The target is bacterial holo-[acyl-carrier-protein] synthase.

Target sequence: MEIGVDIVEIDRIKKAVNNENFIRKIFTKEEINSIKQKKGESLYRHVAGRFAAKEAVSKVLGTGIGFFRWKDIEILPDKFGKPVVRLYGKALELAESRGFTRLLVSISHCRDYAVAFSMAEGGVKDESGKSFDDEADRQEGH

Starting nanobody, numbered sequentially along the chain: QVQLVESGGGLVQVGGSLRLSCVVSGSISDYDSTGWYRQAPGKRREMVADIVGPDFYRYAGSVKGRFTISRDNAKKTSYLQMNNVKPEDTGVYYCRLIDDYIYWGQGTQVTVSS

A model of the two together, with the target as the first chain:
């Protein structure tokens, strides 16, 4: 079980969101689509929250972002608006190697800050019995 | 091919200063995502300083106020200014670039002597 937390000054997001390279390197296409209708403070708040969430998840993975890309961690709302984590590339490989079965995230904000908390669910039983059950059995049989 | 070449490492006395350089060569049009990492003997490589975007910099808590990351776009060079160095700053310092891929330099040794 691992936890991570990160806090981001929304003011830094205000300066950064107008830079195409920042947005393209940090967010997936689907994440950009999910926020493209937002403007002003709503945009800054959502971008800051997603960035903090990616940082928090990267701390749960134990390395921080530098060993995989920002967009290897995708944060999108479910049908109820709750943020859901999906992992790709090196981030997914790290989560699988750690035996994590799910990564959870919660995002909150105030006027000046966004904060994100992340926790990994997992253990030998959950990892073996869920998305990696067949894989774990085959590798264990070797 | 993208290559990152670090330079400027060496021996420095406690309390002294050192400036590291990282030159990016090859077909990369955007280097705003450069960062400096270090690895001390027996430890994992850790972030020291990172340029995330325009006016968006991050520092490890252990180096805040002492180290400054900067860049010179014309020279395709990232710098790490290390001031008031401490023995725990000893290690191999790596430049890293994130684009469609993650690129690492070969590292430059910094040794802080008492």
């Amino acid at each position: 079980m691992e936890i991570g937390v990160d806090i981001v000054e929304i003011d830094r997001i205000k300066k950064a969101v107008n830079n195409e390279n920042f947005i393209r390197k940090i967010f997936t296409k689907e994440e950009i689509n999910s926020i493209k209708q937002k403007k002003g403070e709503s945009l800054y708040r959502h971008v800051a929250g997603r960035f903090a969430a990616k940082e928090a998840v990267s701390k749960v993975l134990g390395t921080g972002i530098g060993f995989f890309r920002w967009k290897d961690i995708e944060i999108l709302p479910d049908k109820f608006g709750k943020p859901v984590v999906r992992l790709y590339g090196k981030a997914l490989e790290l989560a699988e190697s750690r035996g994590f079965t799910r990564l959870l995230v919660s995002i909150s904000h105030c006027r000046d800050y966004a904060v994100a908390f992340s926790m990994a669910e997992g253990g030998v039983k959950d990892e073996s019995g869920k998305s990696f059950d067949d894989e774990a059995d085959r590798q264990e049989g070797h | 091919q993208v290559q990152l070449v670090e330079s400027g490492g060496g021996l420095v006395q406690v309390g002294g200063s050192l400036r590291l350089s990282c030159v990016v060569s090859g077909s990369i049009s955007d280097y705003d995502s450069t960062g400096w990492y270090r690895q001390a003997p027996g430890k994992r490589r850790e972030m020291v300083a990172d340029i995330v975007g325009p006016d968006f910099y991050r520092y490890a808590g252990s180096v805040k106020g002492r180290f400054t990351i900067s860049r010179d776009n014309a020279k395709k060079t990232s710098y790490l200014q290390m001031n008031n160095v401490k023995p725990e700053d000893t290690g191999v310092y790596y430049c890293r670039l994130i684009d469609d891929y993650i690129y690492w330099g070969q590292g430059t040794q910094v040794t802080v002597s008492s």

All structures and binding effects described here are predicted by computation rather than measured in the laboratory.

## Candidate 1: I102W

The I102W variant is set against the starting nanobody, the initial template, and its predicted binding is far inferior. Binder I102, in CDR3, rests against target F67, F68 and R69, whereas the tryptophan variant yields no reliable model of the complex. The indole is probably too bulky for this target loop.

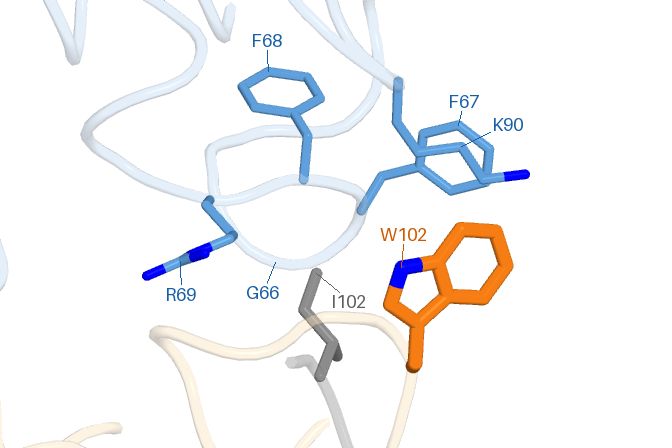
I102W beside target F67, F68 and R69, with the old side chain in gray, the new one in orange and target residues in blue. Throughout, dashed lines are the polar contacts of just the one model drawn; the text follows the consensus of the predictions, so the two can differ.

## Candidate 2: I102F

I102F marks a large regression from the template in predicted binding. Phenylalanine keeps a hydrophobic group at the position facing target F67, F68 and R69, yet the binder again cannot be placed with confidence. The two aromatic changes together suggest that size and shape constrain this site.

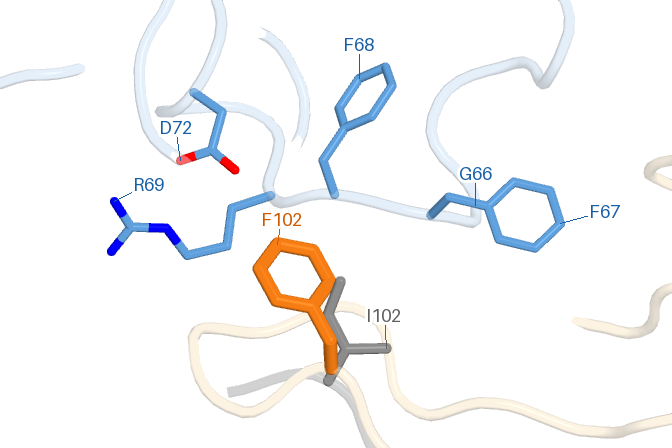
I102F alongside target residues G66 to R69.

## Candidate 3: D55P

When D55P is evaluated for its effect on binding, the prediction is unfavorable. Binder D55, in CDR2, only grazes target R12, and the variant has no dependable pose, so these contacts do not explain the loss. Proline may distort the turn that presents the neighbouring binder residue F56.

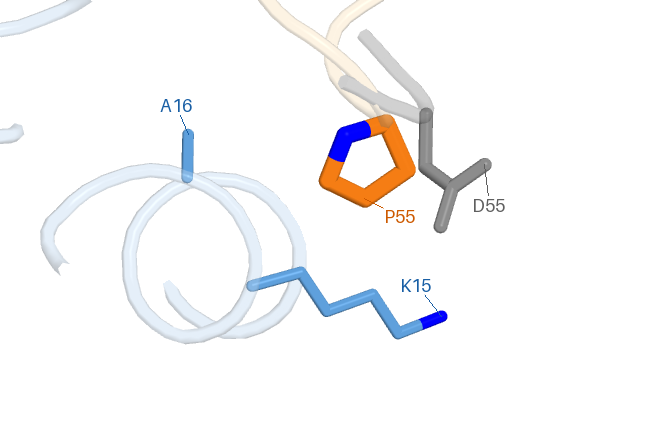
D55P near target K15 and A16.

## Candidate 4: F56Y and D100G

For F56Y with D100G, predicted binding deteriorates sharply relative to the template. Binder F56 nestles among target helix residues R12, I13, F22 and F51, while D100 in CDR3 merely brushes target R24 and R69. No convincing complex emerges for the variant. A buried hydroxyl could be costly, and glycine could loosen CDR3, but the effects cannot be separated.

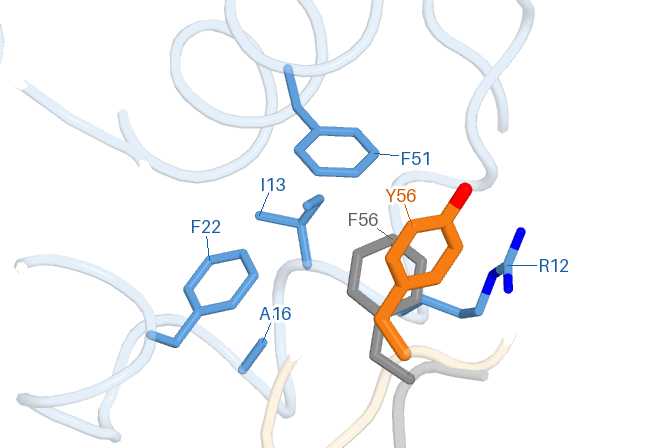
F56Y among target R12, I13, F22 and F51, with the variant laid onto the template's pose.

## Candidate 5: S33D, R96L and I98F

With S33D, R96L and I98F, the binder's modelled hold on the target loosens. In the template, S33 of CDR1 lightly touches target K25, while R96 and I98 of CDR3 meet target G66 and R69, respectively. The variant's placement is uncertain, leaving both altered charge and added bulk as possible causes.

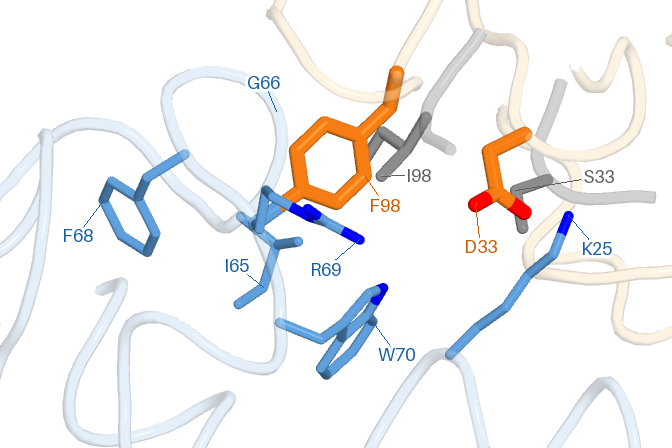
I98F and S33D with target K25, R69 and W70.

## Candidate 6: I98E

If the binder undergoes I98E, its complex with the target is expected to form more readily. Like isoleucine, glutamate lies against target R69, and its negative charge plausibly suits that basic neighbour better, although no salt bridge is modelled. Binder R96 gains a hydrogen bond to the backbone of target G66, while binder D30 loses one to target N21. This candidate becomes the template.

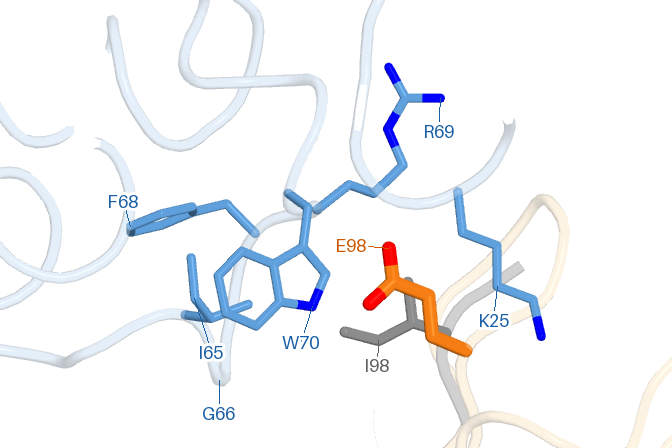
I98E with target K25, G66, R69 and W70.

## Candidate 7: G53S, Y101R and I102V

Set against the template, the variant carrying G53S, Y101R and I102V shows superior predicted binding. Binder S53 settles against target F22, which glycine scarcely reaches. Binder V102 contacts target F67, F68 and R69, whereas this template's isoleucine meets only F68 and R69. Position 101 makes no lasting contact before or after.

Elsewhere, binder Y31 engages target R24 and K25, while binder D30, S33 and V52 lose packing with target N21, K25 and F51, respectively. A closer fit at 53 or 102 may explain the gain, but no change is isolated. All three carry forward.

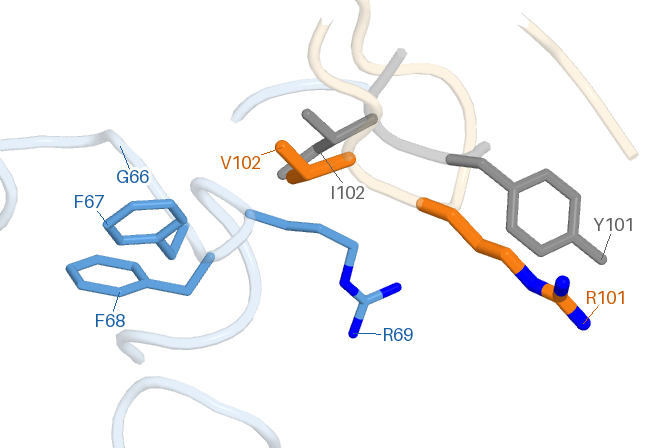
I102V and Y101R with target residues G66 to R69.

## Candidate 8: F56L, E98I and V102I

F56L, E98I and V102I together produce a severe regression in predicted binding. The template's F56 contacts the target helices, its E98 hydrogen-bonds with target K25 and the backbone of target W70, and its V102 lies along the target loop. The variant has no trustworthy pose. Two changes restore starting residues, which casts suspicion on the loss of the ring at 56 without establishing it as the cause.

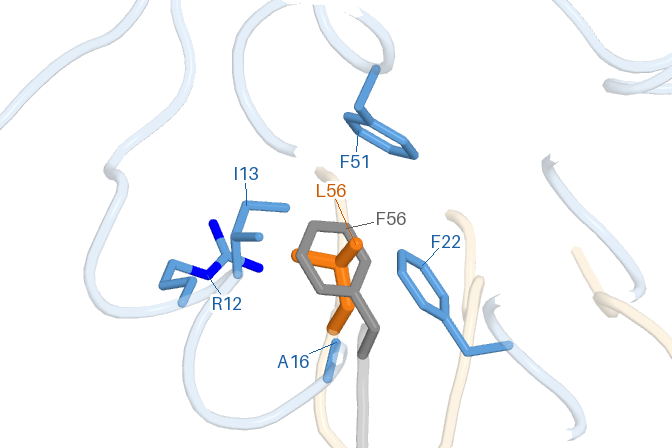
F56L among target R12, I13, A16, F22 and F51.

## Candidate 9: S53D, F56T and D100E

S53D, F56T and D100E are evaluated jointly, and the predicted effect on binding is strongly unfavorable. Binder S53 and F56 both contact target F22, whereas binder D100 only skims target R69 and K71. No reliable complex is obtained after the changes. A carboxylate and a small polar residue would plausibly suit the hydrophobic patch poorly, though their individual costs are unknown.

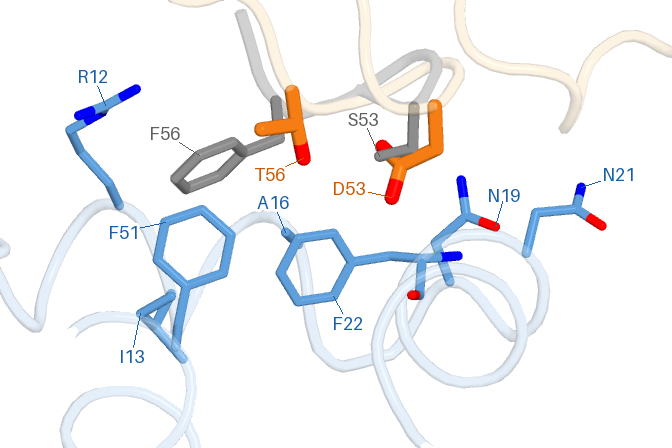
F56T and S53D near target I13, F22 and F51, with the variant superimposed on the template's pose.

## Candidate 10: R58K

For R58K, computed binding deteriorates relative to the template. Binder R58, in CDR2, forms a salt bridge with target E55 and leans on target W70. Lysine keeps only the salt bridge, suggesting that arginine's flat guanidinium group supplies useful packing as well as charge. Binder Y31 also loses contacts with target R24, K25 and K71, although binder S33 gains a hydrogen bond to target K25.

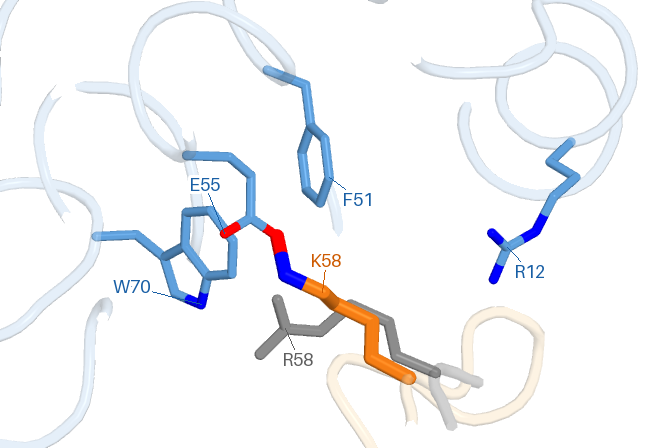
R58K beside target F51, E55 and W70.

## Candidate 11: S33P and V52L

With S33P and V52L, the binder's predicted hold tightens greatly. Binder S33 hardly reaches target K25, whereas P33 sits against target W70. Binder L52 keeps valine's contacts with target F22 and W70 and exchanges target I26 for F51. Binder Y31 shifts from target R24 and K25 to N19 and F22, hydrogen-bonding with N19. Fuller nonpolar coverage of the target's aromatic cluster is a likely explanation, but the credit belongs to the pair, and both enter the template.

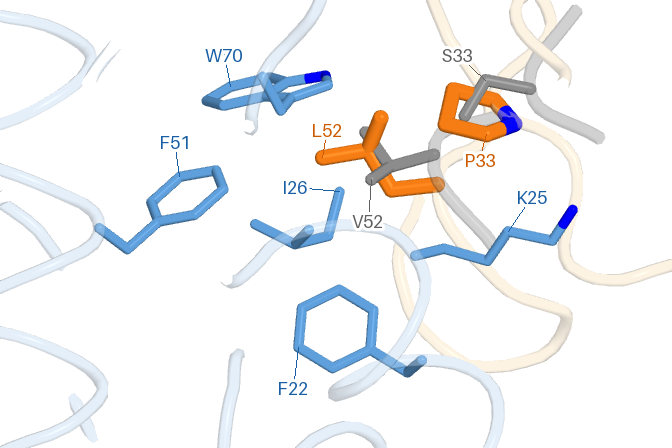
V52L and S33P with target F22, F51 and W70.

## Candidate 12: Y31L, R58H and E98S

If the binder undergoes Y31L, R58H and E98S, the complex is expected to form much less readily. Binder L31 loses tyrosine's contacts with target N19, N21 and F22. Binder H58 retains target F51 and hydrogen-bonds to target R12, but gives up target E55 and W70. Binder S98 keeps only faint contact with target K25 and R69. New bonds from binder D30 and D32 to target N21 apparently fail to compensate for three shorter side chains, any of which may contribute to the loss.

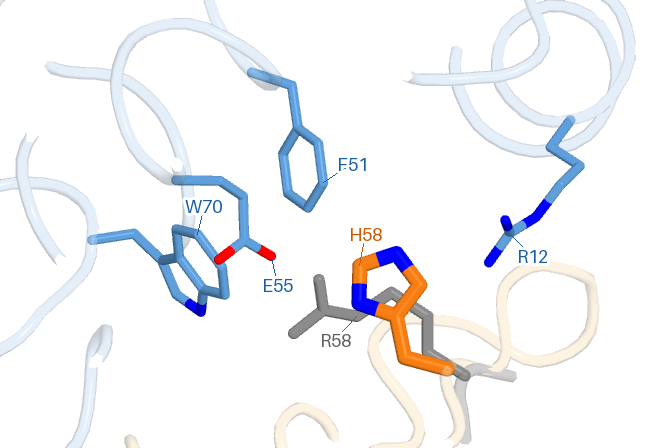
R58H with target R12, F51, E55 and W70.

## Candidate 13: E98A

The E98A variant is compared with the template, and its computed binding is far inferior. Binder E98 lies against target R69 and hydrogen-bonds to the backbone of target W70, while alanine makes no stable contact. Binder P33 also moves from target W70 to K25, and binder Y37 loses its bond to the backbone of target G66. Glutamate thus appears to help position the surrounding interface.

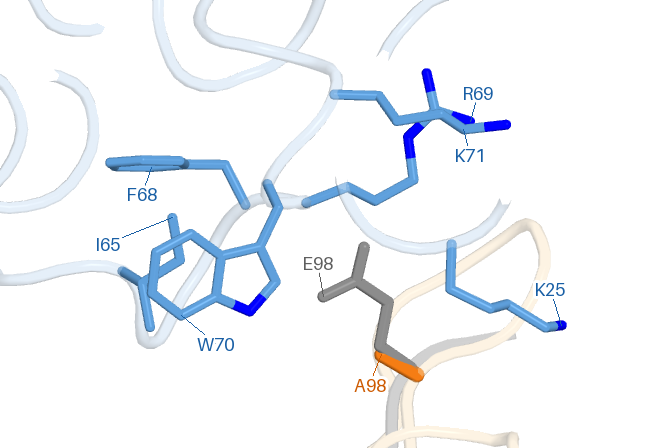
E98A near target K25, R69 and W70.

## Candidate 14: R58V and D100W

R58V with D100W represents a major regression in predicted binding. The template's R58 engages target F51, E55 and W70, while its D100 scarcely meets target R69. The variant cannot be positioned reliably. Valine's inability to form the salt bridge is a plausible cause, but the bulk of tryptophan may also matter.

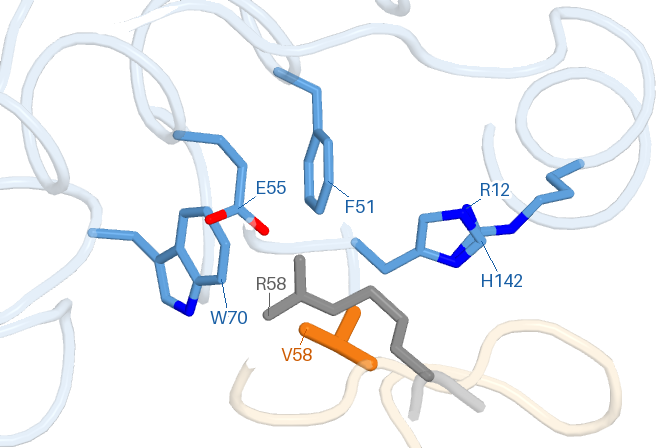
R58V beside target F51, E55 and W70.

## Candidate 15: F56W

F56W is assessed for its effect on binding, and the prediction is highly unfavorable. Tryptophan keeps phenylalanine's contacts with target R12, I13, A16, F22 and F51, and adds target V8. However, binder Y57 loses its backbone hydrogen bond to target R12, and binder P33 and R58 lose packing with target W70 and F51, respectively. The larger ring seems to fit only by displacing its neighbours.

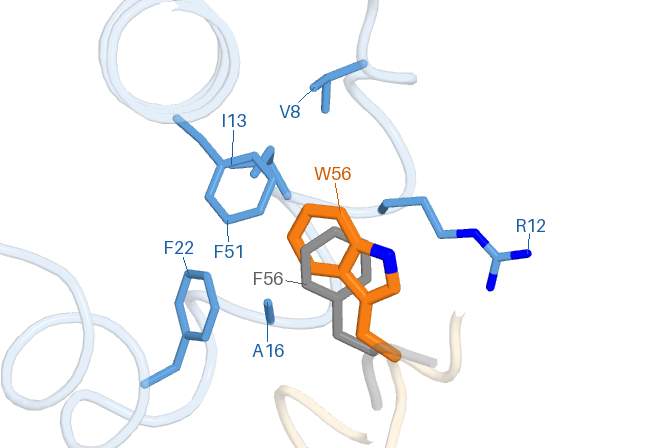
F56W among target V8, R12, I13, A16, F22 and F51.

## What the predictions favor

The best design overall is candidate 11, which carries S33P, V52L, G53S, I98E, Y101R and I102V. Its interface is modelled with confidence, and its predicted binding far exceeds that of the starting nanobody.

Final sequence: QVQLVESGGGLVQVGGSLRLSCVVSGSISDYDPTGWYRQAPGKRREMVADILSPDFYRYAGSVKGRFTISRDNAKKTSYLQMNNVKPEDTGVYYCRLEDDRVYWGQGTQVTVSS

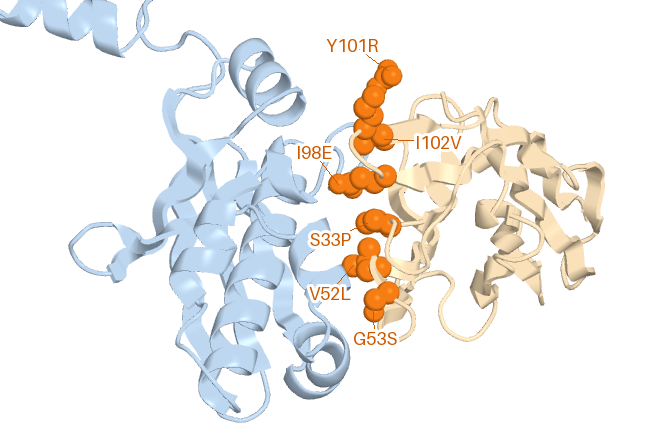
The final complex, with the target in pale blue, the binder in pale orange and side chains that differ from the start as orange spheres.

The predictions favor closely fitted nonpolar side chains against target F22, F51 and W70: phenylalanine at binder position 56, and leucine at 52 paired with proline at 33. Binder Y31 and S53 border this patch at target F22. Two charged binder residues combine packing with polar bonds, arginine at 58 reaching target E55 and W70, and glutamate at 98 reaching target R69 and the W70 backbone. Further salt bridges, whose contributions are not isolated, join binder D32 and D99 to target K25 and binder D55 to target K15.

Along the target loop from G66 to R69, the models favor a compact aliphatic residue such as valine at binder position 102, accompanied by packing from binder W104 and hydrogen bonds from binder Y37 and R96 to the loop's backbone. They disfavor aromatic residues at 102, proline at 55, and shorter replacements for R58 or E98. Every candidate that replaces binder F56 is predicted to bind far worse, even when the new side chain touches more of the target.